# A nanobody against a NIPSNAP domain protein

The target is a NIPSNAP domain-containing protein from Bacteroidota, possibly one domain of a longer chain. Its binding site spans a helical face and the neighbouring strands.

Target sequence: MYIVRDIFQLKFGMFKEAIAAMRKASKHNLLPSQQFTILSDFTGDAYRLVLESNYSSLAEFEHFLTHGMADPKWQEFYGEFKNYIVSSHREIMKRHDVS

Starting nanobody (VHH): QVQLVESGGGLVQAGGSLRLSCAASGSTFRIELMGWYRQAPGKERELVAAISSLTGRRYYADSVKGRFTISRDNAKNTVYLQMNSLKPEDTAVYYCAAPLSDAFGLYWGQGTQVTVSS

Co-folded model of the target and the binder:
């Protein structure tokens, strides 16, 4: 199980717009995996939005990179969404079950 | 900002070969995957081949398997598409593309025309 976090630094005052764009993308099944969570700072740097996606394999993530992101509807979503962010970065983590 | 520059397109007879190159420059971004897409007139853009720096995996469309080979020169940040046994159906504009880890988007090159005559 891999967890991919896309961490967006939002423009000041753009939180509602960023969330609305993500909600619209979710309704159109454009988000990268079937299991995802959207997080924001409760404490921390402020003005961050985190998309956390779960993948059973890196091949599943690579499929999103090659097909999902090439979808014209994805490109339309991103064309809007990028106006709300200053920068982003990605963290790829492997889940370990310790129970 | 990343620039993707394609080269190597042209006119070739059926059965011939071409080698496309895509050089990425002008960025400190990590490029986790690079791919080739093609678009024929009146058709949707389709994935042709991709190579992952995350896993080393190579992906190919069924229509090109066994004829096309993708490779990467990590030192030059360049991806190559060797196209053998070309068919008229391979005629299209070929685009290099990369999903960028710090842009959350797909970055496209300008495209290079490949024309395969019968």
């Amino acid at each position: 199980m891999y967890i991919v976090r896309d961490i967006f630094q939002l423009k000041f005052g753009m939180f509602k717009e960023a969330i609305a764009a993500m909600r619209k993308a979710s309704k159109h099944n454009l988000l990268p995996s079937q299991q995802f969570t959207i997080l924001s700072d409760f404490t921390g740097d402020a003005y961050r939005l985190v998309l956390e996606s779960n993948y059973s394999s890196l091949a599943e993530f690579e499929h999103f990179l090659t097909h999902g992101m090439a979808d014209p509807k994805w490109q339309e979503f991103y064309g809007e969404f990028k106006n709300y962010i200053v920068s982003s970065h990605r963290e790829i983590m492997k889940r370990h079950d310790v129970s | 900002q990343v620039q993707l520059v394609e080269s190597g397109g042209g006119l070739v007879q059926a059965g011939g070969s071409l080698r496309l190159s895509c050089a990425a420059s002008g960025s400190t971004f990590r490029i986790e995957l690079m791919g080739w897409y093609r678009q024929a007139p009146g058709k949707e853009r389709e994935l042709v081949a991709a190579i992952s720096s995350l896993t080393g995996r190579r992906y190919y469309a069924d229509s090109v398997k066994g004829r096309f080979t993708i490779s990467r020169d990590n030192a030059k940040n360049t991806v190559y598409l060797q196209m053998n046994s070309l068919k008229p159906e391979d005629t299209a504009v070929y685009y290099c593309a990369a999903p960028l880890s710090d842009a959350f988007g797909l970055y496209w090159g300008q495209g290079t025309q490949v024309t395969v005559s019968s």

Residues are numbered sequentially along each chain, not by an antibody scheme. All structures and binding effects here are model predictions, and experiments might show otherwise.

At the start, the binder's CDR2 surrounds target E62 on the helical face, while E32 in CDR1 forms a salt bridge with target R90. CDR3 runs along the strand carrying R90 and places F104 in a largely hydrophobic pocket. Each mutant is built from, and compared with, the reference: the leading design at that point, initially the starting nanobody.

## The helical face and the CDR3 tip

L33I+S52T is worth a look, because it is predicted to impair binding. In the reference, L33 in CDR1 rests against target E62, L65 and T66, and S52 in CDR2 hydrogen-bonds to E62. Both substitutions add a branch near the backbone, which may crowd the helix, but the mutant has no reliable docking to inspect. It is dropped.

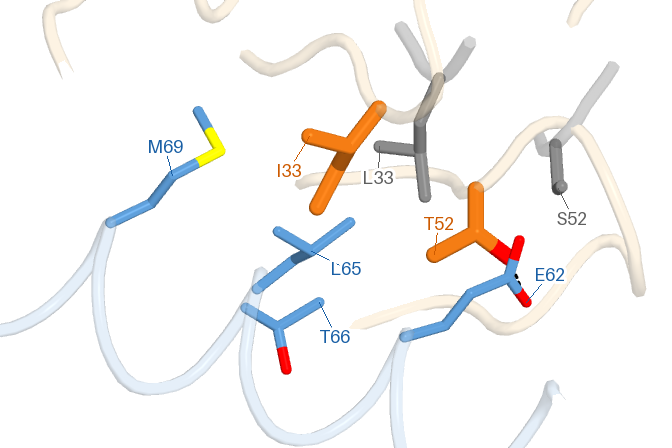
L33I+S52T beside target E62, L65, T66 and M69, with old side chains gray, new ones orange and target residues blue. Here and below, any dashes link polar atoms that lie close in one sampled model; the text follows the consensus of the predictions, so the two can differ.

The S101T+A103T mutant probably binds about equally well. In CDR3, position 101 trades its backbone pairing with target R90 for a backbone hydrogen bond to S88 and a contact against R90. Position 103 keeps its backbone bond to target Y78. Binder F104 gains a bond to target S88 but leaves L51. These exchanges seem to cancel, and the reference stands.

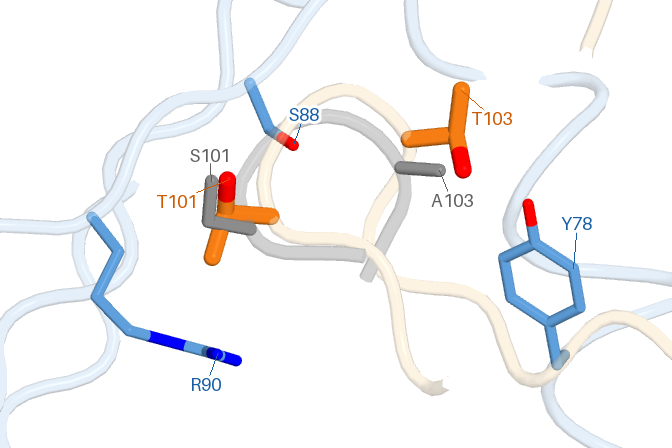
S101T+A103T with target Y78, S88 and R90.

Introducing A103S+F104M is expected to raise binding. The backbone bond at 103 moves from target Y78 to R90. F104 lay against target D6, F8, L51, W74 and F77. M104 keeps D6, F8 and W74, reaches F64 and Y78, and adds backbone hydrogen bonds to W74 and Y78. Flexible methionine may fit the pocket better than a rigid ring, although the credit belongs to the pair. This mutant becomes the reference.

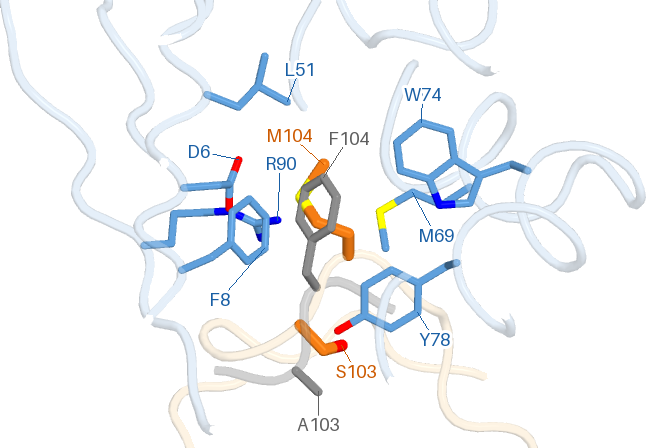
A103S+F104M with target D6, F8, L51, W74, Y78 and R90.

The modelled grip of the E32H+L33I mutant loosens. I33 touches the same helix residues as leucine, but H32 finds no lasting partner, so the salt bridge to target R90 disappears. Binder L54 also leaves target F61 and I92. New contacts from binder R57 and D102 do not compensate. The lost charge pair is a plausible cause, though L33I may contribute, and neither is kept.

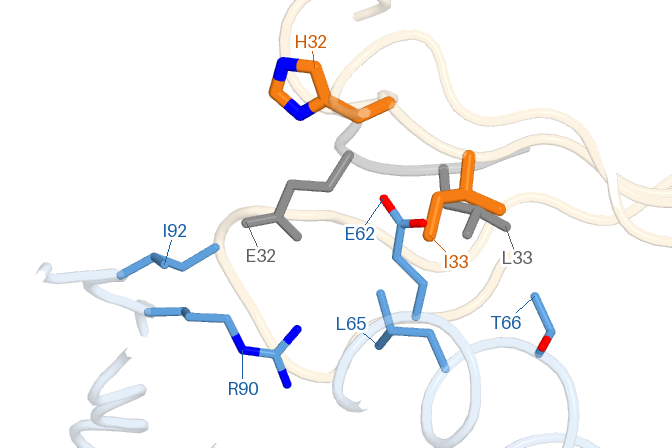
E32H+L33I with target E62, L65, T66, R90 and I92.

## CDR2 and its neighbours

S52R+L100F is predicted to impair binding severely. S52 donated a hydrogen bond to target E62, while L100 in CDR3 only grazed R90. Arginine complements glutamate in charge, but may be too long for a space that suits serine. With no dependable model of the complex, the added phenylalanine could equally be responsible. The reference stays.

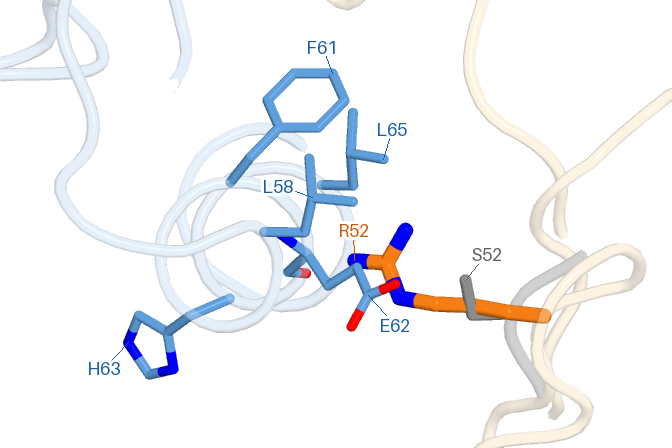
S52R, laid onto the earlier design's pose, with target L58, F61, E62 and L65.

The S52N+L106F mutant probably binds far worse, and is discarded. It enlarges both the serine at target E62 and the CDR3 leucine lying against target M69 and A70, and no convincing binding mode emerges. Threonine, arginine and asparagine at 52 have now each accompanied this result, suggesting a tight space, although none came alone.

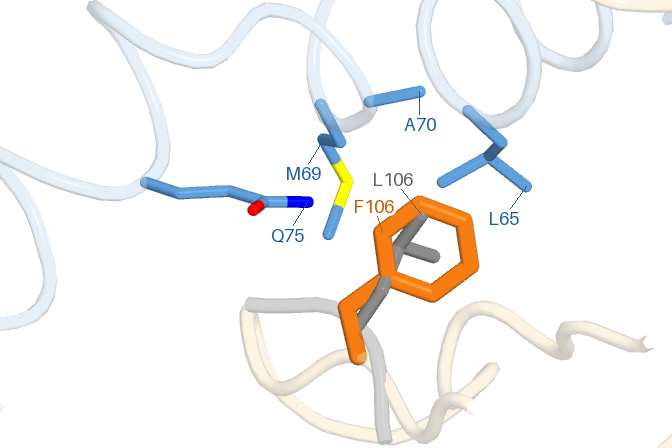
L106F with target L65, M69, A70 and Q75.

Introducing L54D+S103D is expected to lower binding sharply, so the reference holds. L54 covered target F61 and I92, and S103 bonded through its backbone to R90. The mutant cannot be placed with confidence. A carboxylate is costly to bury against hydrophobic side chains, which could explain trouble at 54, but the share of S103D is unknown.

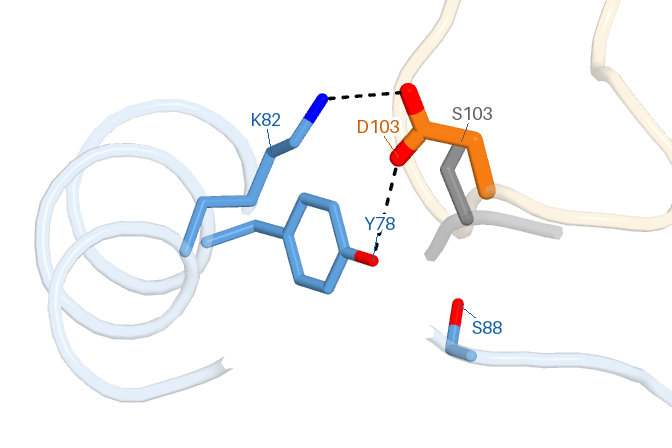
S103D with target Y78, K82 and S88.

The computed grip of the A50Q+Y59K mutant loosens greatly, and it too is set aside. In CDR2, A50 only brushed target T66, while Y59 both leaned against and hydrogen-bonded to target E62. The new docking is uncertain. Lysine offers a favourable charge but lacks the flat ring, and glutamine may overfill the space beside T66.

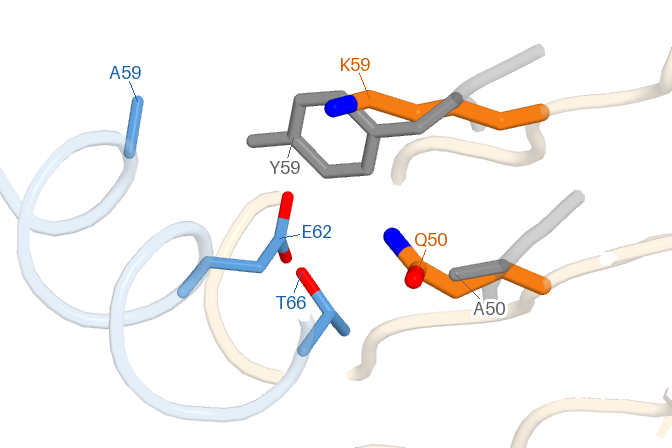
A50Q+Y59K with target A59, E62 and T66.

## The R90 strand and the pocket

L100A+S101T is worth a look, because it improves predicted binding. Where L100 hardly met target R90, A100 makes a backbone hydrogen bond to it. T101 keeps the backbone pairing with R90 and also nestles against that residue. Binder E32 now lies against target F61 and R90 as well. S101T brought no gain alongside A103T, so the smaller side chain at 100, or the combination, may let the loop settle closer. This is the new reference.

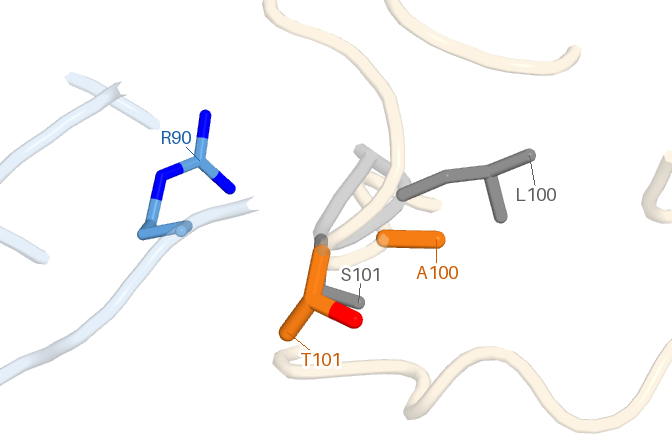
L100A+S101T with target R90.

The D102S+M104V mutant probably binds far worse. D102 had a backbone bond to target S88, whereas S102 only skims the strands. M104, which in this reference also touches target L51, spanned the pocket, but V104 reaches only F8. Binder A100 loses its bond to target R90, and E32 its close packing. Valine looks too short for the pocket, and the reference is retained.

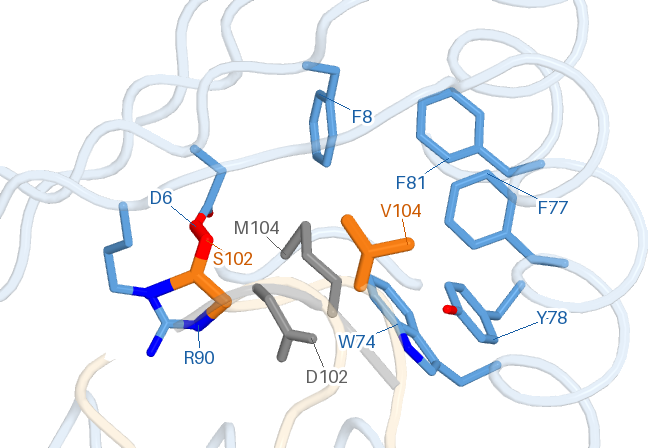
D102S+M104V with target D6, F8, W74, Y78 and R90.

Introducing L54F+T101P is expected to lower binding greatly. F54 keeps the contacts with target F61 and I92 and adds E62. P101 preserves the backbone pairing with target R90 but no longer presses against it, and binder E32 loses both its packing and its salt bridge. The weakened hold on R90 seems to outweigh the extra helix contact, and both substitutions are dropped.

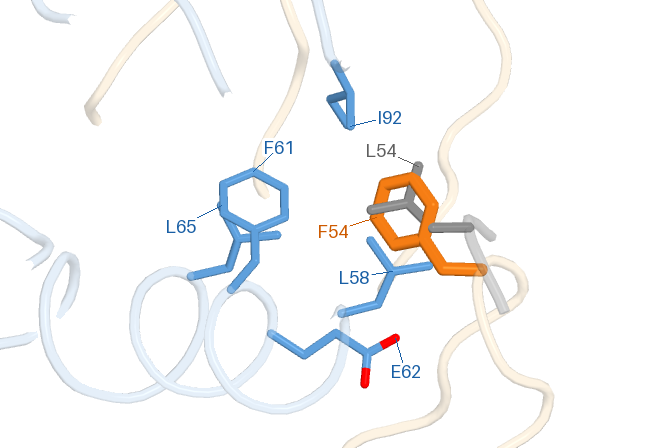
L54F with target L58, F61, E62, L65 and I92.

The predicted grip of the L54Y+M104L mutant loosens markedly, leaving the reference in place. Tyrosine brings bulk and a hydroxyl to the patch at target F61 and I92, while leucine puts a shorter, branched chain in the pocket. Either might fit poorly, but without a trustworthy complex, contacts cannot settle the question.

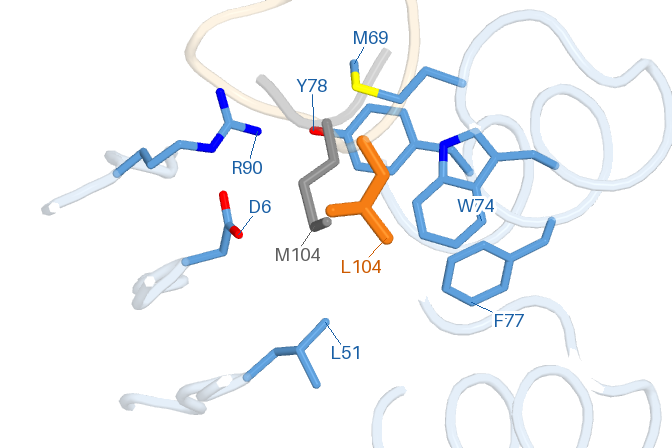
M104L, laid onto the earlier design's pose, with target D6, L51, W74 and Y78.

E32L+M104F is predicted to impair binding severely. L32 still touches target F61 but cannot form a salt bridge with R90. F104 fills much of the pocket, yet lacks the backbone bonds that M104 made to target W74 and Y78. The binder shifts, and its framework residue Y37 switches from the backbone of target T66 to that of M69. Hydrophobic contact apparently cannot replace these polar anchors, and the mutant is not kept.

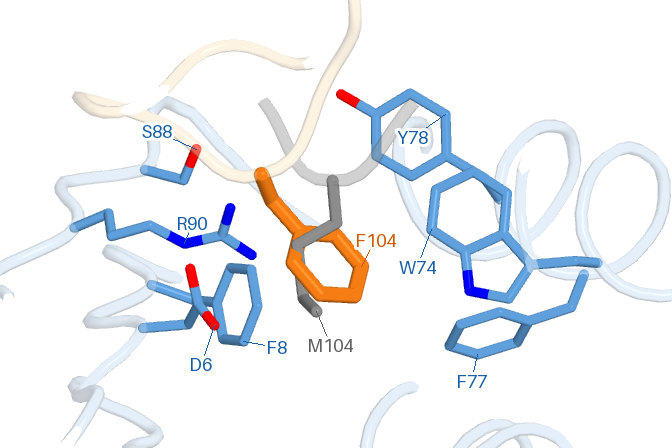
M104F with target D6, F8, W74, F77, Y78 and R90.

The R57Y+M104Y mutant probably binds far worse. In CDR2, Y57 gives up a salt bridge to target E62 for contact with A59, E62 and H63, including a hydrogen bond to H63. Y104 fills the pocket and bonds to target D6, but the backbone bonds to W74 and Y78 vanish, as does the salt bridge from binder E32 to target R90. The new contacts seem worth less than the old, and the reference stands.

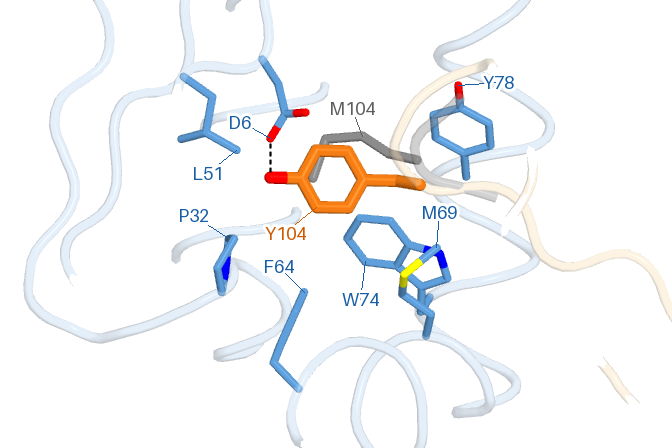
M104Y with target D6, L51, F64, M69, W74 and Y78.

Introducing Y59R+S103V is expected to lower binding steeply, and neither is carried forward. Arginine replaces the ring against target E62. Valine removes the hydroxyl with which S103, in this reference, bonds to target Y78. No reliable docking results. As with lysine, positive charge at 59 may be a poor substitute for tyrosine, but the two effects cannot be separated.

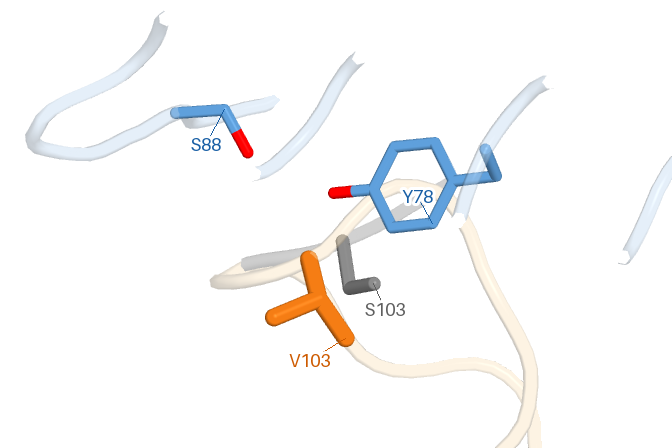
S103V with target Y78 and S88.

## The base of CDR3 and CDR1

The modelled grip of the A100M+L106F mutant loosens, so the reference remains. M100 keeps the backbone bond to target R90, and F106 still rests against M69 and A70. Binder W108 gains contact with target A70, but E32 loses its packing and salt bridge. Since E32 also lacked that packing when leucine occupied 100, bulk there may keep it from settling against the target.

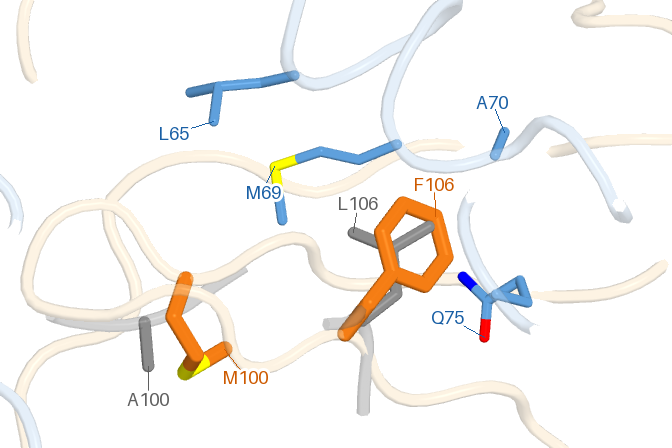
A100M+L106F with target L65, M69, A70 and Q75.

R30S+P99A is predicted to improve binding greatly, and becomes the reference. Neither arginine nor serine at 30 in CDR1 has a persistent target contact. In CDR3, A99 keeps proline's contact with target L65 but loses M69, and binder D102 loses its backbone bond to target S88. The contacts do not explain the gain. Removing proline may relax the loop, but that is conjecture.

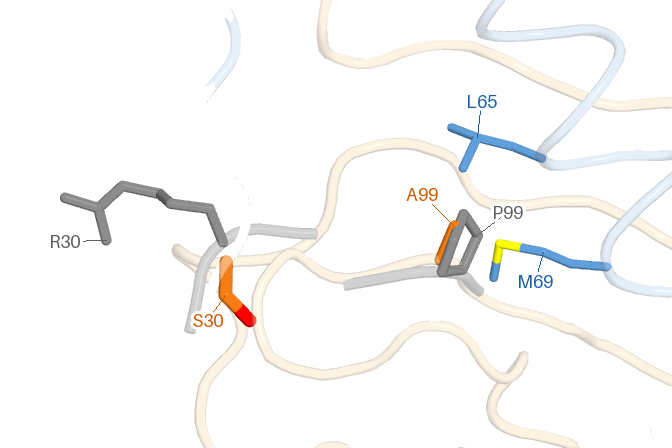
R30S+P99A with target L65 and M69.

## The interface as a whole

The best design carries R30S+P99A+L100A+S101T+A103S+F104M. It has a confidently modelled interface and is predicted to bind far better than the starting nanobody.

Final sequence: QVQLVESGGGLVQAGGSLRLSCAASGSTFSIELMGWYRQAPGKERELVAAISSLTGRRYYADSVKGRFTISRDNAKNTVYLQMNSLKPEDTAVYYCAAAATDSMGLYWGQGTQVTVSS

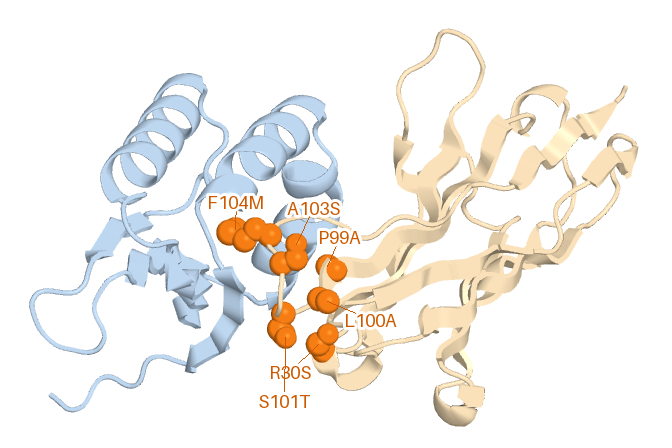
The final complex, with the target pale blue, the binder pale orange and side chains that differ from the start as orange spheres.

Because substitutions came in pairs, preferences at single positions are inferences. At target R90, the predictions favor an acidic partner, binder E32, and backbone hydrogen bonds from A100, T101 and S103. In the pocket lined by target D6, F8, L51, F64, W74 and Y78, they favor a flexible, unbranched methionine at 104.

On the helical face, they favor hydrogen-bond donors around target E62: small S52 and T55, and aromatic Y59. Binder L33, L54 and L106 supply hydrophobic cover, while framework Y37 and L47 hold target T66. Serine at 30 with alanine at 99 is also favored, for unclear reasons.

The predictions argue against enlarging binder positions 52 or 100, replacing Y59 with a positive charge, exchanging L54 for a charged or aromatic residue, and putting branched or aromatic side chains at 104. They also warn against disturbing the salt bridge between binder E32 and target R90, since every mutant seen to lose it is computed to bind worse.